Side-chain changes in a minibinder against a Metarhizium RlpA-like protein

The target was the RlpA-like protein double-psi beta-barrel domain-containing protein from Metarhizium.

Target sequence: MYSITTAVAAILALTLTAKAQTISGQFTHYDIGLVACGETHDNTEMVAAISKDRFGPSTTLCGRKLRIHYEDKSAEVTIVDSCQDCSSSSLDLSPAAFTALVGSHEPGRVDGTWEFI

Starting binder sequence: FYEELVRQRPPDFDFWYYVLAMLKEYYRRPGKENYERALRLVRIAIEKVRKAPPSEEARFWLERFEKIEESLRRKLAEQ

Here is the predicted structure of the unmutated complex.
């Protein structure tokens, strides 16, 4: 028997970043008004809604800042709201935040990345 | 309508988010009548939170709903 099977165990070395993890997800936009943090905001503010499973009562994210990225652009937004229909990797952005990042509001949904700051 | 649904539903993980969604719908069509409806709805939600056993969740939602109630009182006083 002369067959030697070489099993290359590809050990994926997970490079752990010490502080922030970049999350890949989708961005949408919506009209801002009453928000889950109990305030009213408007469409000109740089704010966002995060998924309800992240927003939950075990940690308060109200006022927490995110950096959001799309292509070669980035922006900073403040969490003020909960998004009932968002996946845990998606954000629902204010019109101002979406336009700053994407350049228009014609796309209803884009792919991007974000992290907590 | 929303008030009866809120009265009947037992508080679970999604309950508070249902209340918030209903309040947001009233805010989308602003005006005295809808702010009065939102005020009544949030007061029902506050009553249910106060009857719940003390917990971190109850304190979190009570604080948020009381903030919304105060905001609605101010909006109605301005009209």
């Amino acid at each position: 028997m002369y067959s030697i099977t070489t099993a290359v165990a590809a050990i994926l070395a997970l490079t752990l970043t010490a502080k922030a993890q970049t999350i890949s997800g989708q961005f949408t936009h919506y009209d801002i008004g009453l928000v889950a943090c109990g305030e009213t905001h408007d469409n000109t503010e740089m704010v966002a809604a995060i998924s309800k499973d992240r927003f939950g009562p075990s940690t308060t994210l109200c006022g927490r800042k995110l950096r959001i990225h799309y292509e070669d652009k980035s922006a900073e937004v403040t969490i003020v709201d909960s998004c009932q229909d968002c996946s845990s990797s998606s954000l629902d952005l204010s019109p101002a935040a979406f336009t700053a990042l994407v350049g228009s509001h014609e796309p209803g949904r884009v792919d991007g990345t974000w992290e907590f700051i | 309508f929303y008030e009866e649904l809120v009265r009947q539903r037992p508080p679970d993980f999604d309950f508070w988010y249902y209340v918030l969604a209903m309040l947001k719908e009233y805010y989308r069509r602003p005006g005295k009548e809808n702010y009065e409806r939102a005020l009544r709805l949030v007061r029902i939600a506050i009553e249910k939170v106060r009857k719940a056993p003390p917990s971190e969740e109850a304190r979190f939602w009570l604080e948020r709903f009381e903030k919304i109630e105060e905001s609605l009182r101010r909006k109605l006083a301005e009209q």

Every structure and outcome here came from computational prediction, and none was measured in an assay.

The first design made the binder changes F13->N, Y27->M and R64->Y, and it scored far below the starting sequence, which remained the current lead. In the binder's second helix, F13 had grazed target K52 and Y27 had rested against target L34, while R64 in the fourth helix had met target C37. The variant could not be placed reliably on the target, so the damage could not be traced to any one contact.

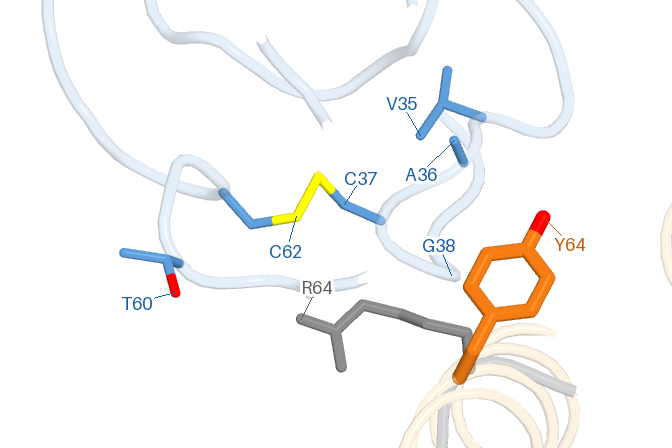
R64->Y near target A36, C37 and G38, with the old side chain in gray, the new one in orange and target residues in blue. The close-ups each come from a single predicted structure, whose polar contacts are dashed; the text goes by what most predictions agree on, which may be fewer bonds.

The next design combined L20->M, K24->A and K67->I and was strongly disfavored by the calculation. Binder L20 had sat against target A36, and K24 and K67 had formed salt bridges with target D81 and E39, respectively. No dependable arrangement emerged, but alanine and isoleucine cannot pair with a carboxylate, making lost charge pairing a plausible cause.

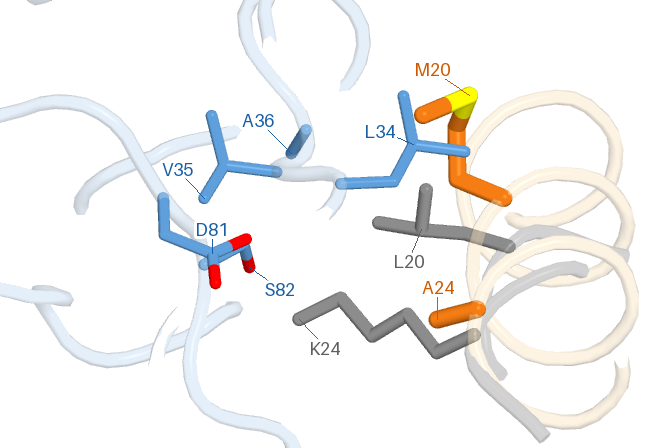
L20->M and K24->A beside target L34, A36 and D81.

Together, L23->Y and R64->I were predicted to be very harmful. Binder L23 had only brushed target L34, and tyrosine added bulk there. Isoleucine put a branched, nonpolar side chain where arginine had met the target loop at C37. Either could have interfered, and the modelled complex was too uncertain to say which.

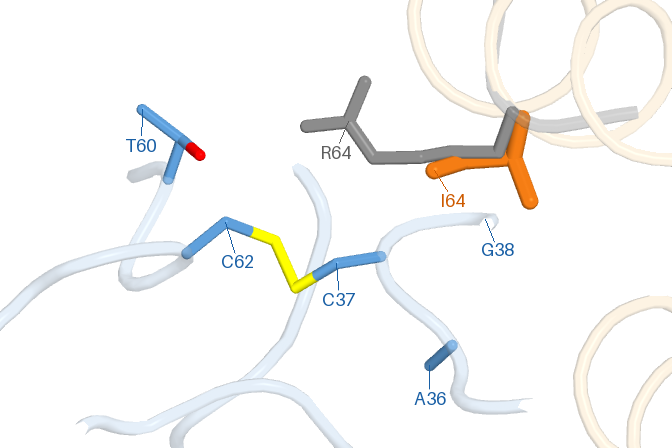
R64->I, laid onto the earlier design's pose, near target A36, C37 and G38.

A design with D14->E and K24->V scored far below the current lead. Both positions in the second helix had supplied salt bridges, D14 to target K52 and K24 to target D81. Glutamate kept the negative charge on a longer arm, whereas valine gave up both charge and reach. That made position 24 the likelier culprit, although there was no trustworthy structure to check.

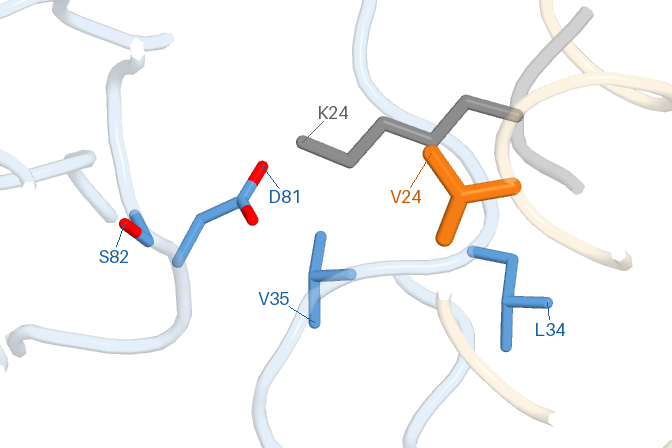
K24->V with target L34, V35, D81 and S82.

The calculation strongly disfavored L23->D with F60->H. Binder F60, in the fourth helix, had lain against target F55 and P57, and L23 had been at the edge of target L34. Both changes brought polar groups toward nonpolar side chains, which may explain why the binder found no well-defined placement.

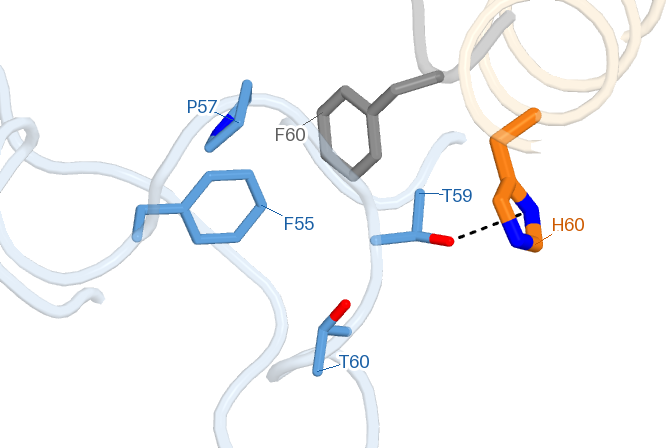
F60->H near target F55, P57 and T59.

The changes F60->D, R64->I and K67->Y were predicted to be harmful as a set. All lay along the fourth helix, where the original residues had met target F55 and P57, C37, and G38 and E39, in that order. The new geometry was uncertain, but replacing a contacting ring with a carboxylate and removing the charged partner of target E39 were both plausible costs.

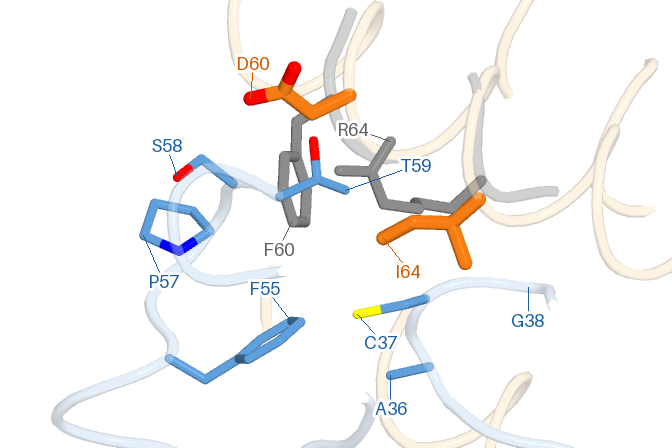
R64->I and F60->D with target C37, F55 and P57.

A design carrying Q8->G, E57->D and R64->E scored below the current lead. Binder Q8, in the first helix, had made no consistent target contact, while E57 had touched target P57 and R64 had touched target C37. Glycine can weaken a helix, and glutamate reversed the charge at position 64. Without a reliable placement, neither explanation could be confirmed.

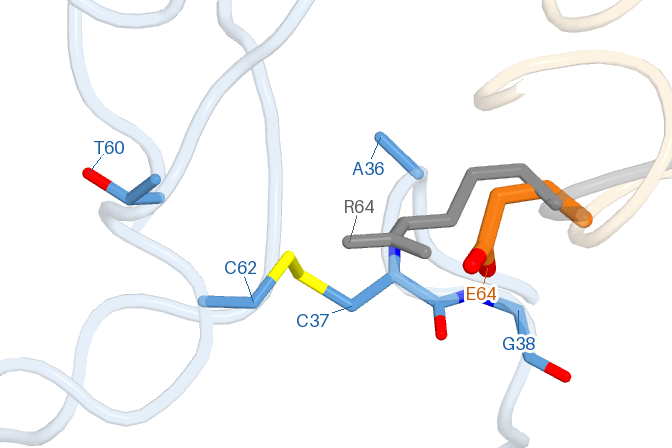
R64->E beside target A36, C37 and G38.

The pair K24->R and K67->L was predicted to be harmless, scoring about level with the current lead, and was not carried forward. Arginine kept the salt bridge to target D81 and traded contact with target L34 for a hydrogen bond to the backbone of target S82. Leucine stayed against target G38 but lost the salt bridge to E39. Elsewhere, binder Y27 gained contact with target G33 and T40, and binder L72 with target L34. These gains and losses may have balanced.

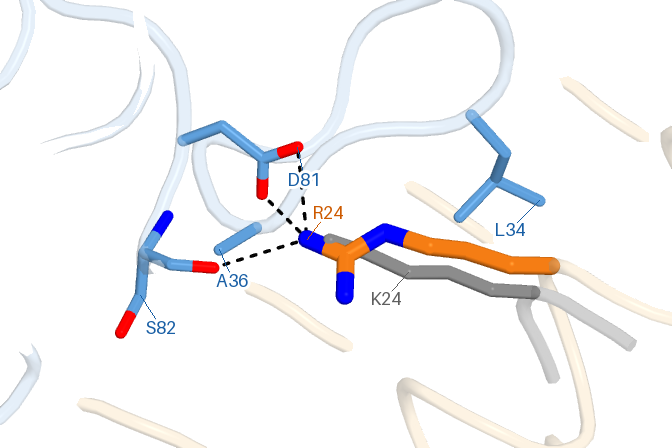
K24->R with target L34, D81 and S82.

Combining D14->L, L20->W and K75->N gave a design that scored far below the current lead. Leucine removed the charge that had paired with target K52, and tryptophan put a large ring system where L20 had fitted against target A36. Binder K75 had no regular partner. Crowding and a lost salt bridge were reasonable suspects, though the complex was too poorly defined to show either.

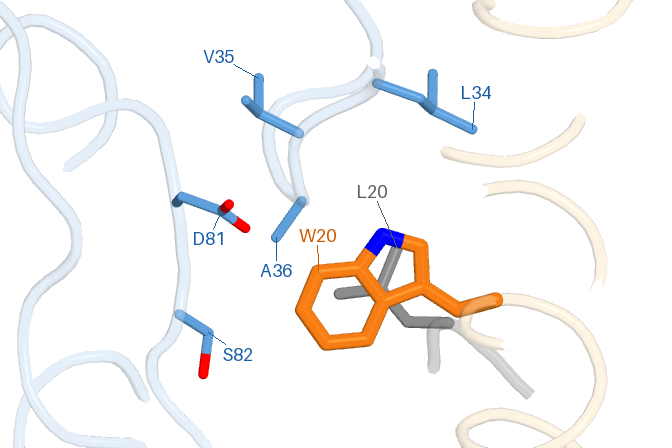
L20->W near target V35, A36 and S82.

The design with K24->F and F60->L was heavily disfavored by the calculation. Phenylalanine at 24 might have suited target L34, but it could not replace the salt bridge to target D81. Leucine at 60 offered target F55 and P57 a smaller, nonaromatic surface. No convincing binding mode was predicted, and the outcome was consistent with a need for positive charge at 24.

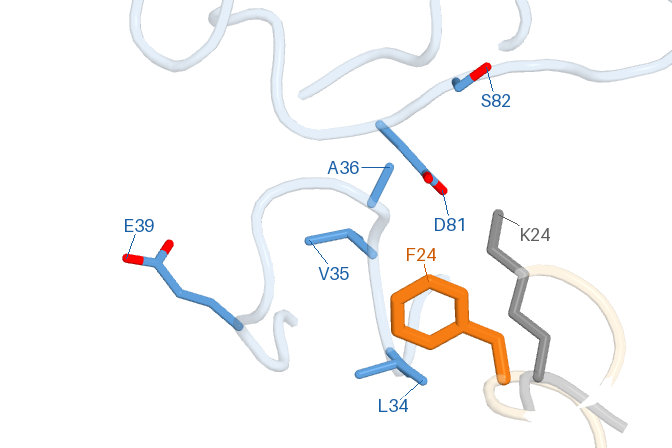
K24->F, laid onto the earlier design's pose, beside target L34, D81 and S82.

Next, K24->R, R64->M and I68->A together scored below the current lead. Binder I68 had nestled against target L34 and G38, and alanine would cover much less of that surface. Methionine removed the charged group near target C37. The new contacts were uncertain, but the earlier tolerance of arginine at 24 pointed toward the changes in the fourth helix.

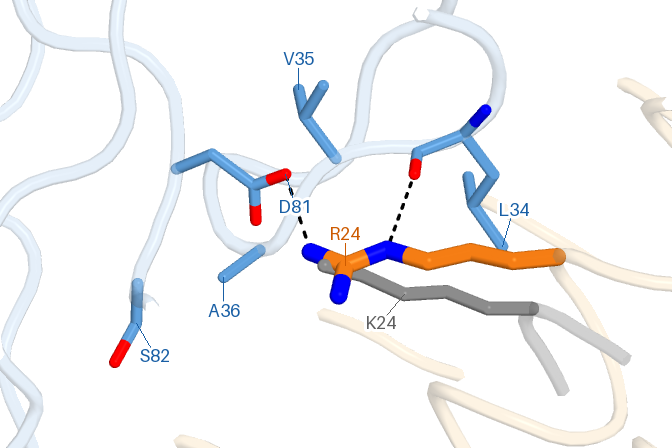
K24->R near target L34, V35 and D81.

Changing Y18->Q and Y27->K was predicted to be very harmful. Binder Y18 had only skimmed target Q84, whereas Y27 had leaned on target L34. A flexible, charged lysine is probably a poor substitute for a ring against leucine. However, both tyrosines were removed at once, and the variant had no settled position on the target.

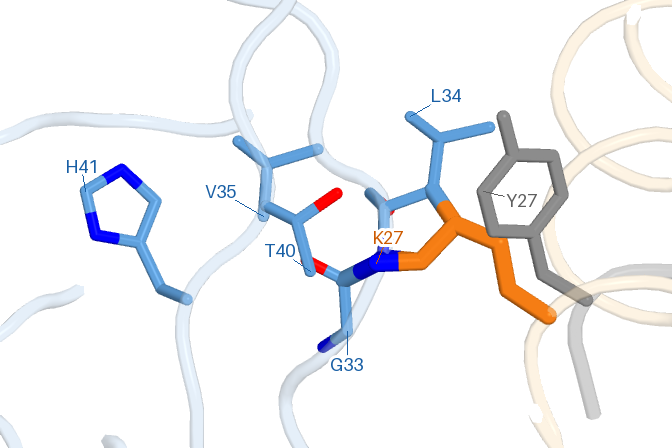
Y27->K with target G33, L34 and T40.

The design with I44->T, E57->D and R64->N was favored by the calculation and became the current lead, carrying all three changes forward. Asparagine kept the contact with target C37 and added a hydrogen bond to the backbone of target A36. Loops often leave backbone groups exposed, and a short amide suits them. Binder D57 touched target P57 as glutamate had, and position 44, in the third helix, still had no steady contact.

Elsewhere, binder F13 gained contact with target P57, L23 with target L34 and Y27 with target G33, while K67 lost its salt bridge to target E39. The new hydrogen bond was an attractive explanation, since E57->D had also appeared in a disfavored design, but R64->N was never tested alone.

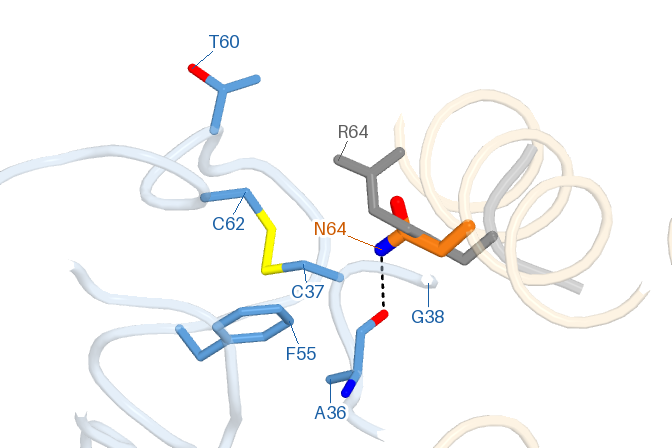
R64->N beside target A36, C37 and G38.

Adding M22->R, W61->Y and S71->T produced a design that scored far above the current lead and replaced it. Threonine kept serine's hydrogen bond to the backbone of target G38 and, with its extra methyl group, also lay against target E39. Binder Y61 met target P57, where tryptophan had met target F55. Position 22 made no lasting target contact before or after.

Other contacts shifted too. Binder W16 settled against target A36 and F55, and Y17 left target F55 and gained a hydrogen bond to target S82. Binder L23 lost contact with target L34, and F60 with target T60. The smaller ring at 61 may have let the binder reseat, but the gain belonged to the three changes together, and all were kept.

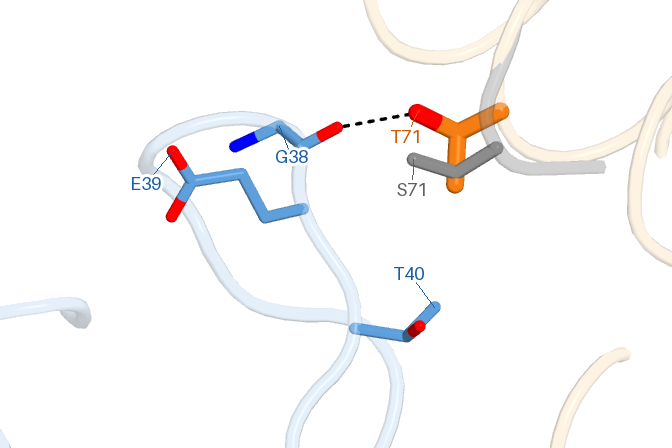
S71->T with target G38, E39 and T40.

The calculation strongly disfavored a design with L20->Y and T71->R. Binder L20 had rested on target A36, and T71 had hydrogen-bonded to the backbone of target G38 while touching E39. Both replacements were much larger and may have been unable to sit so close to this target loop, although no reliable complex was obtained.

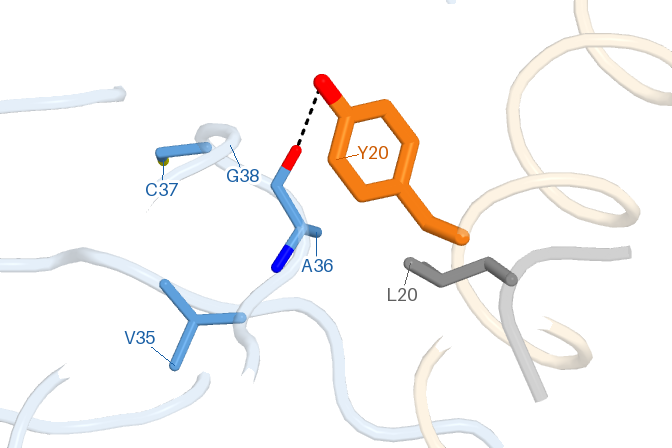
L20->Y near target V35, A36 and C37.

The pair W16->F and N64->Q scored far below the current lead. Where tryptophan had covered target A36 and F55, phenylalanine scarcely reached A36. Glutamine lost the hydrogen bond to the backbone of target A36 and only grazed A36, C37 and G38. Binder F60 shifted from target S58 toward F55 and T60, while binder Y17 lost contact with target Q84 and K24 with target V35. Both changes were chemically conservative, so the result suggested that exact size and reach mattered around target A36.

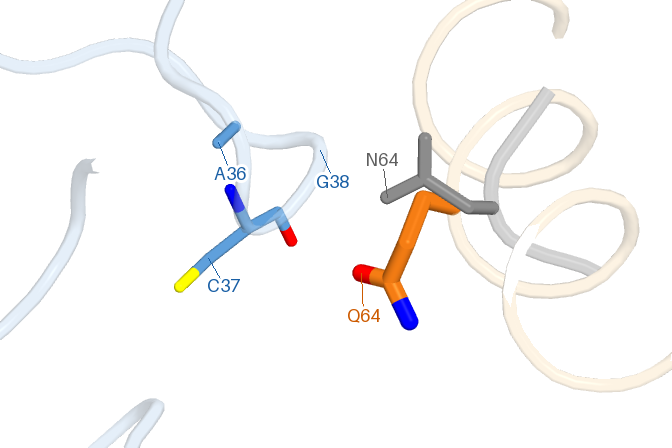
N64->Q with target A36, C37 and G38.

Together, F13->Y and Y17->T were predicted to be helpful, and this design became the current lead. Tyrosine kept the ring's contacts with target K52, G56 and P57 and added hydrogen bonds to the backbone of K52 and G56. Binder Y17 had contacted target K52, S82 and Q84, whereas threonine only brushed K52 and Q84 and lost the hydrogen bond to S82. Binder K24 meanwhile gained a hydrogen bond to the backbone of target S82. The new backbone bonds plausibly outweighed what position 17 gave up.

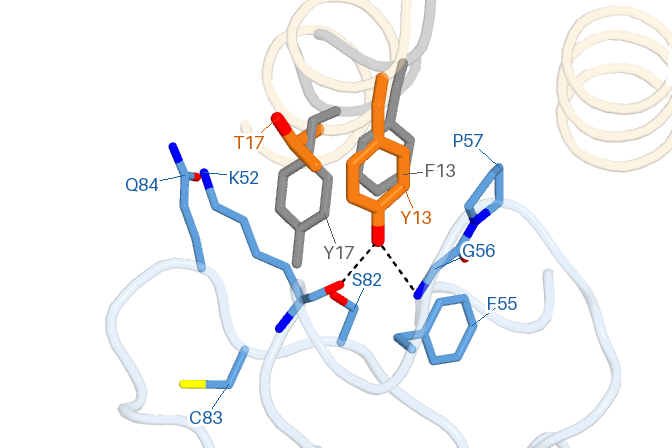
F13->Y and Y17->T among target K52, G56, P57, S82 and Q84.

A design with L20->W, D57->L and T71->S was strongly disfavored by the calculation. The replaced residues had met target A36, P57, and G38 and E39, respectively, and the variant could not be positioned with confidence. Serine at 71 had supported a defined interface earlier, whereas every design with a ring at 20 had fared badly. Crowding at target A36 therefore seemed likely, though the other changes may have contributed.

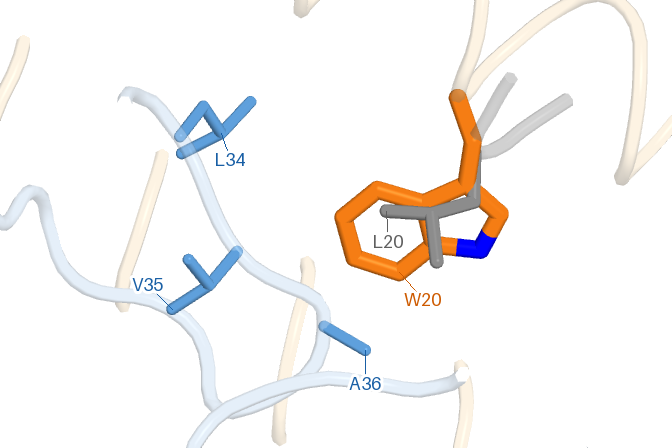
L20->W beside target L34, V35 and A36.

The best design overall carried F13->Y, Y17->T, M22->R, I44->T, E57->D, W61->Y, R64->N and S71->T. It scored far above the start, and its interface was predicted with confidence.

Final binder sequence: FYEELVRQRPPDYDFWTYVLARLKEYYRRPGKENYERALRLVRTAIEKVRKAPPSEDARFYLENFEKIEETLRRKLAEQ

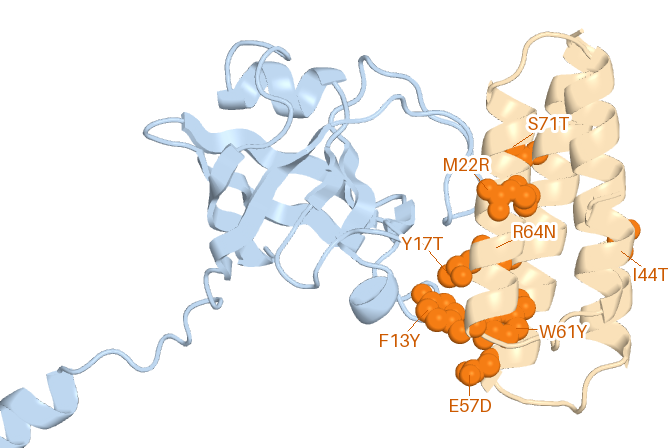
The whole final complex, with the target in pale blue, the binder in pale orange and side chains that differ from the start as orange spheres.

The predictions favored a binder whose second and fourth helices fitted closely against the target's loops and hydrogen-bonded to their backbone. On the second helix, that meant tyrosine at 13 for target K52 and G56, tryptophan at 16 across target A36, F55 and S82, and leucine at 20 against target A36. It also meant a long, positive side chain at 24 for target D81 and S82, and an aromatic ring at 27 over target G33, L34 and T40.

On the fourth helix, the favored arrangement gathered D57 and the rings of F60 and Y61 around target P57 and set nonpolar I68 against target L34 and G38. Short polar side chains, N64 and T71, reached the backbone of target A36 and G38. Binder K67 bonded to the backbone of target C37 and again paired with E39, although that salt bridge had seemed dispensable earlier, and K75 touched target T40.

The calculation disfavored designs that replaced leucine at 20, removed the charge at 24, shrank the ring at 16, or gave up Y27 or F60. It also disfavored those with a hydrophobic residue, glutamate or glutamine at 64, or arginine at 71. Because every design changed several positions at once, each of these preferences remained an inference from combined changes.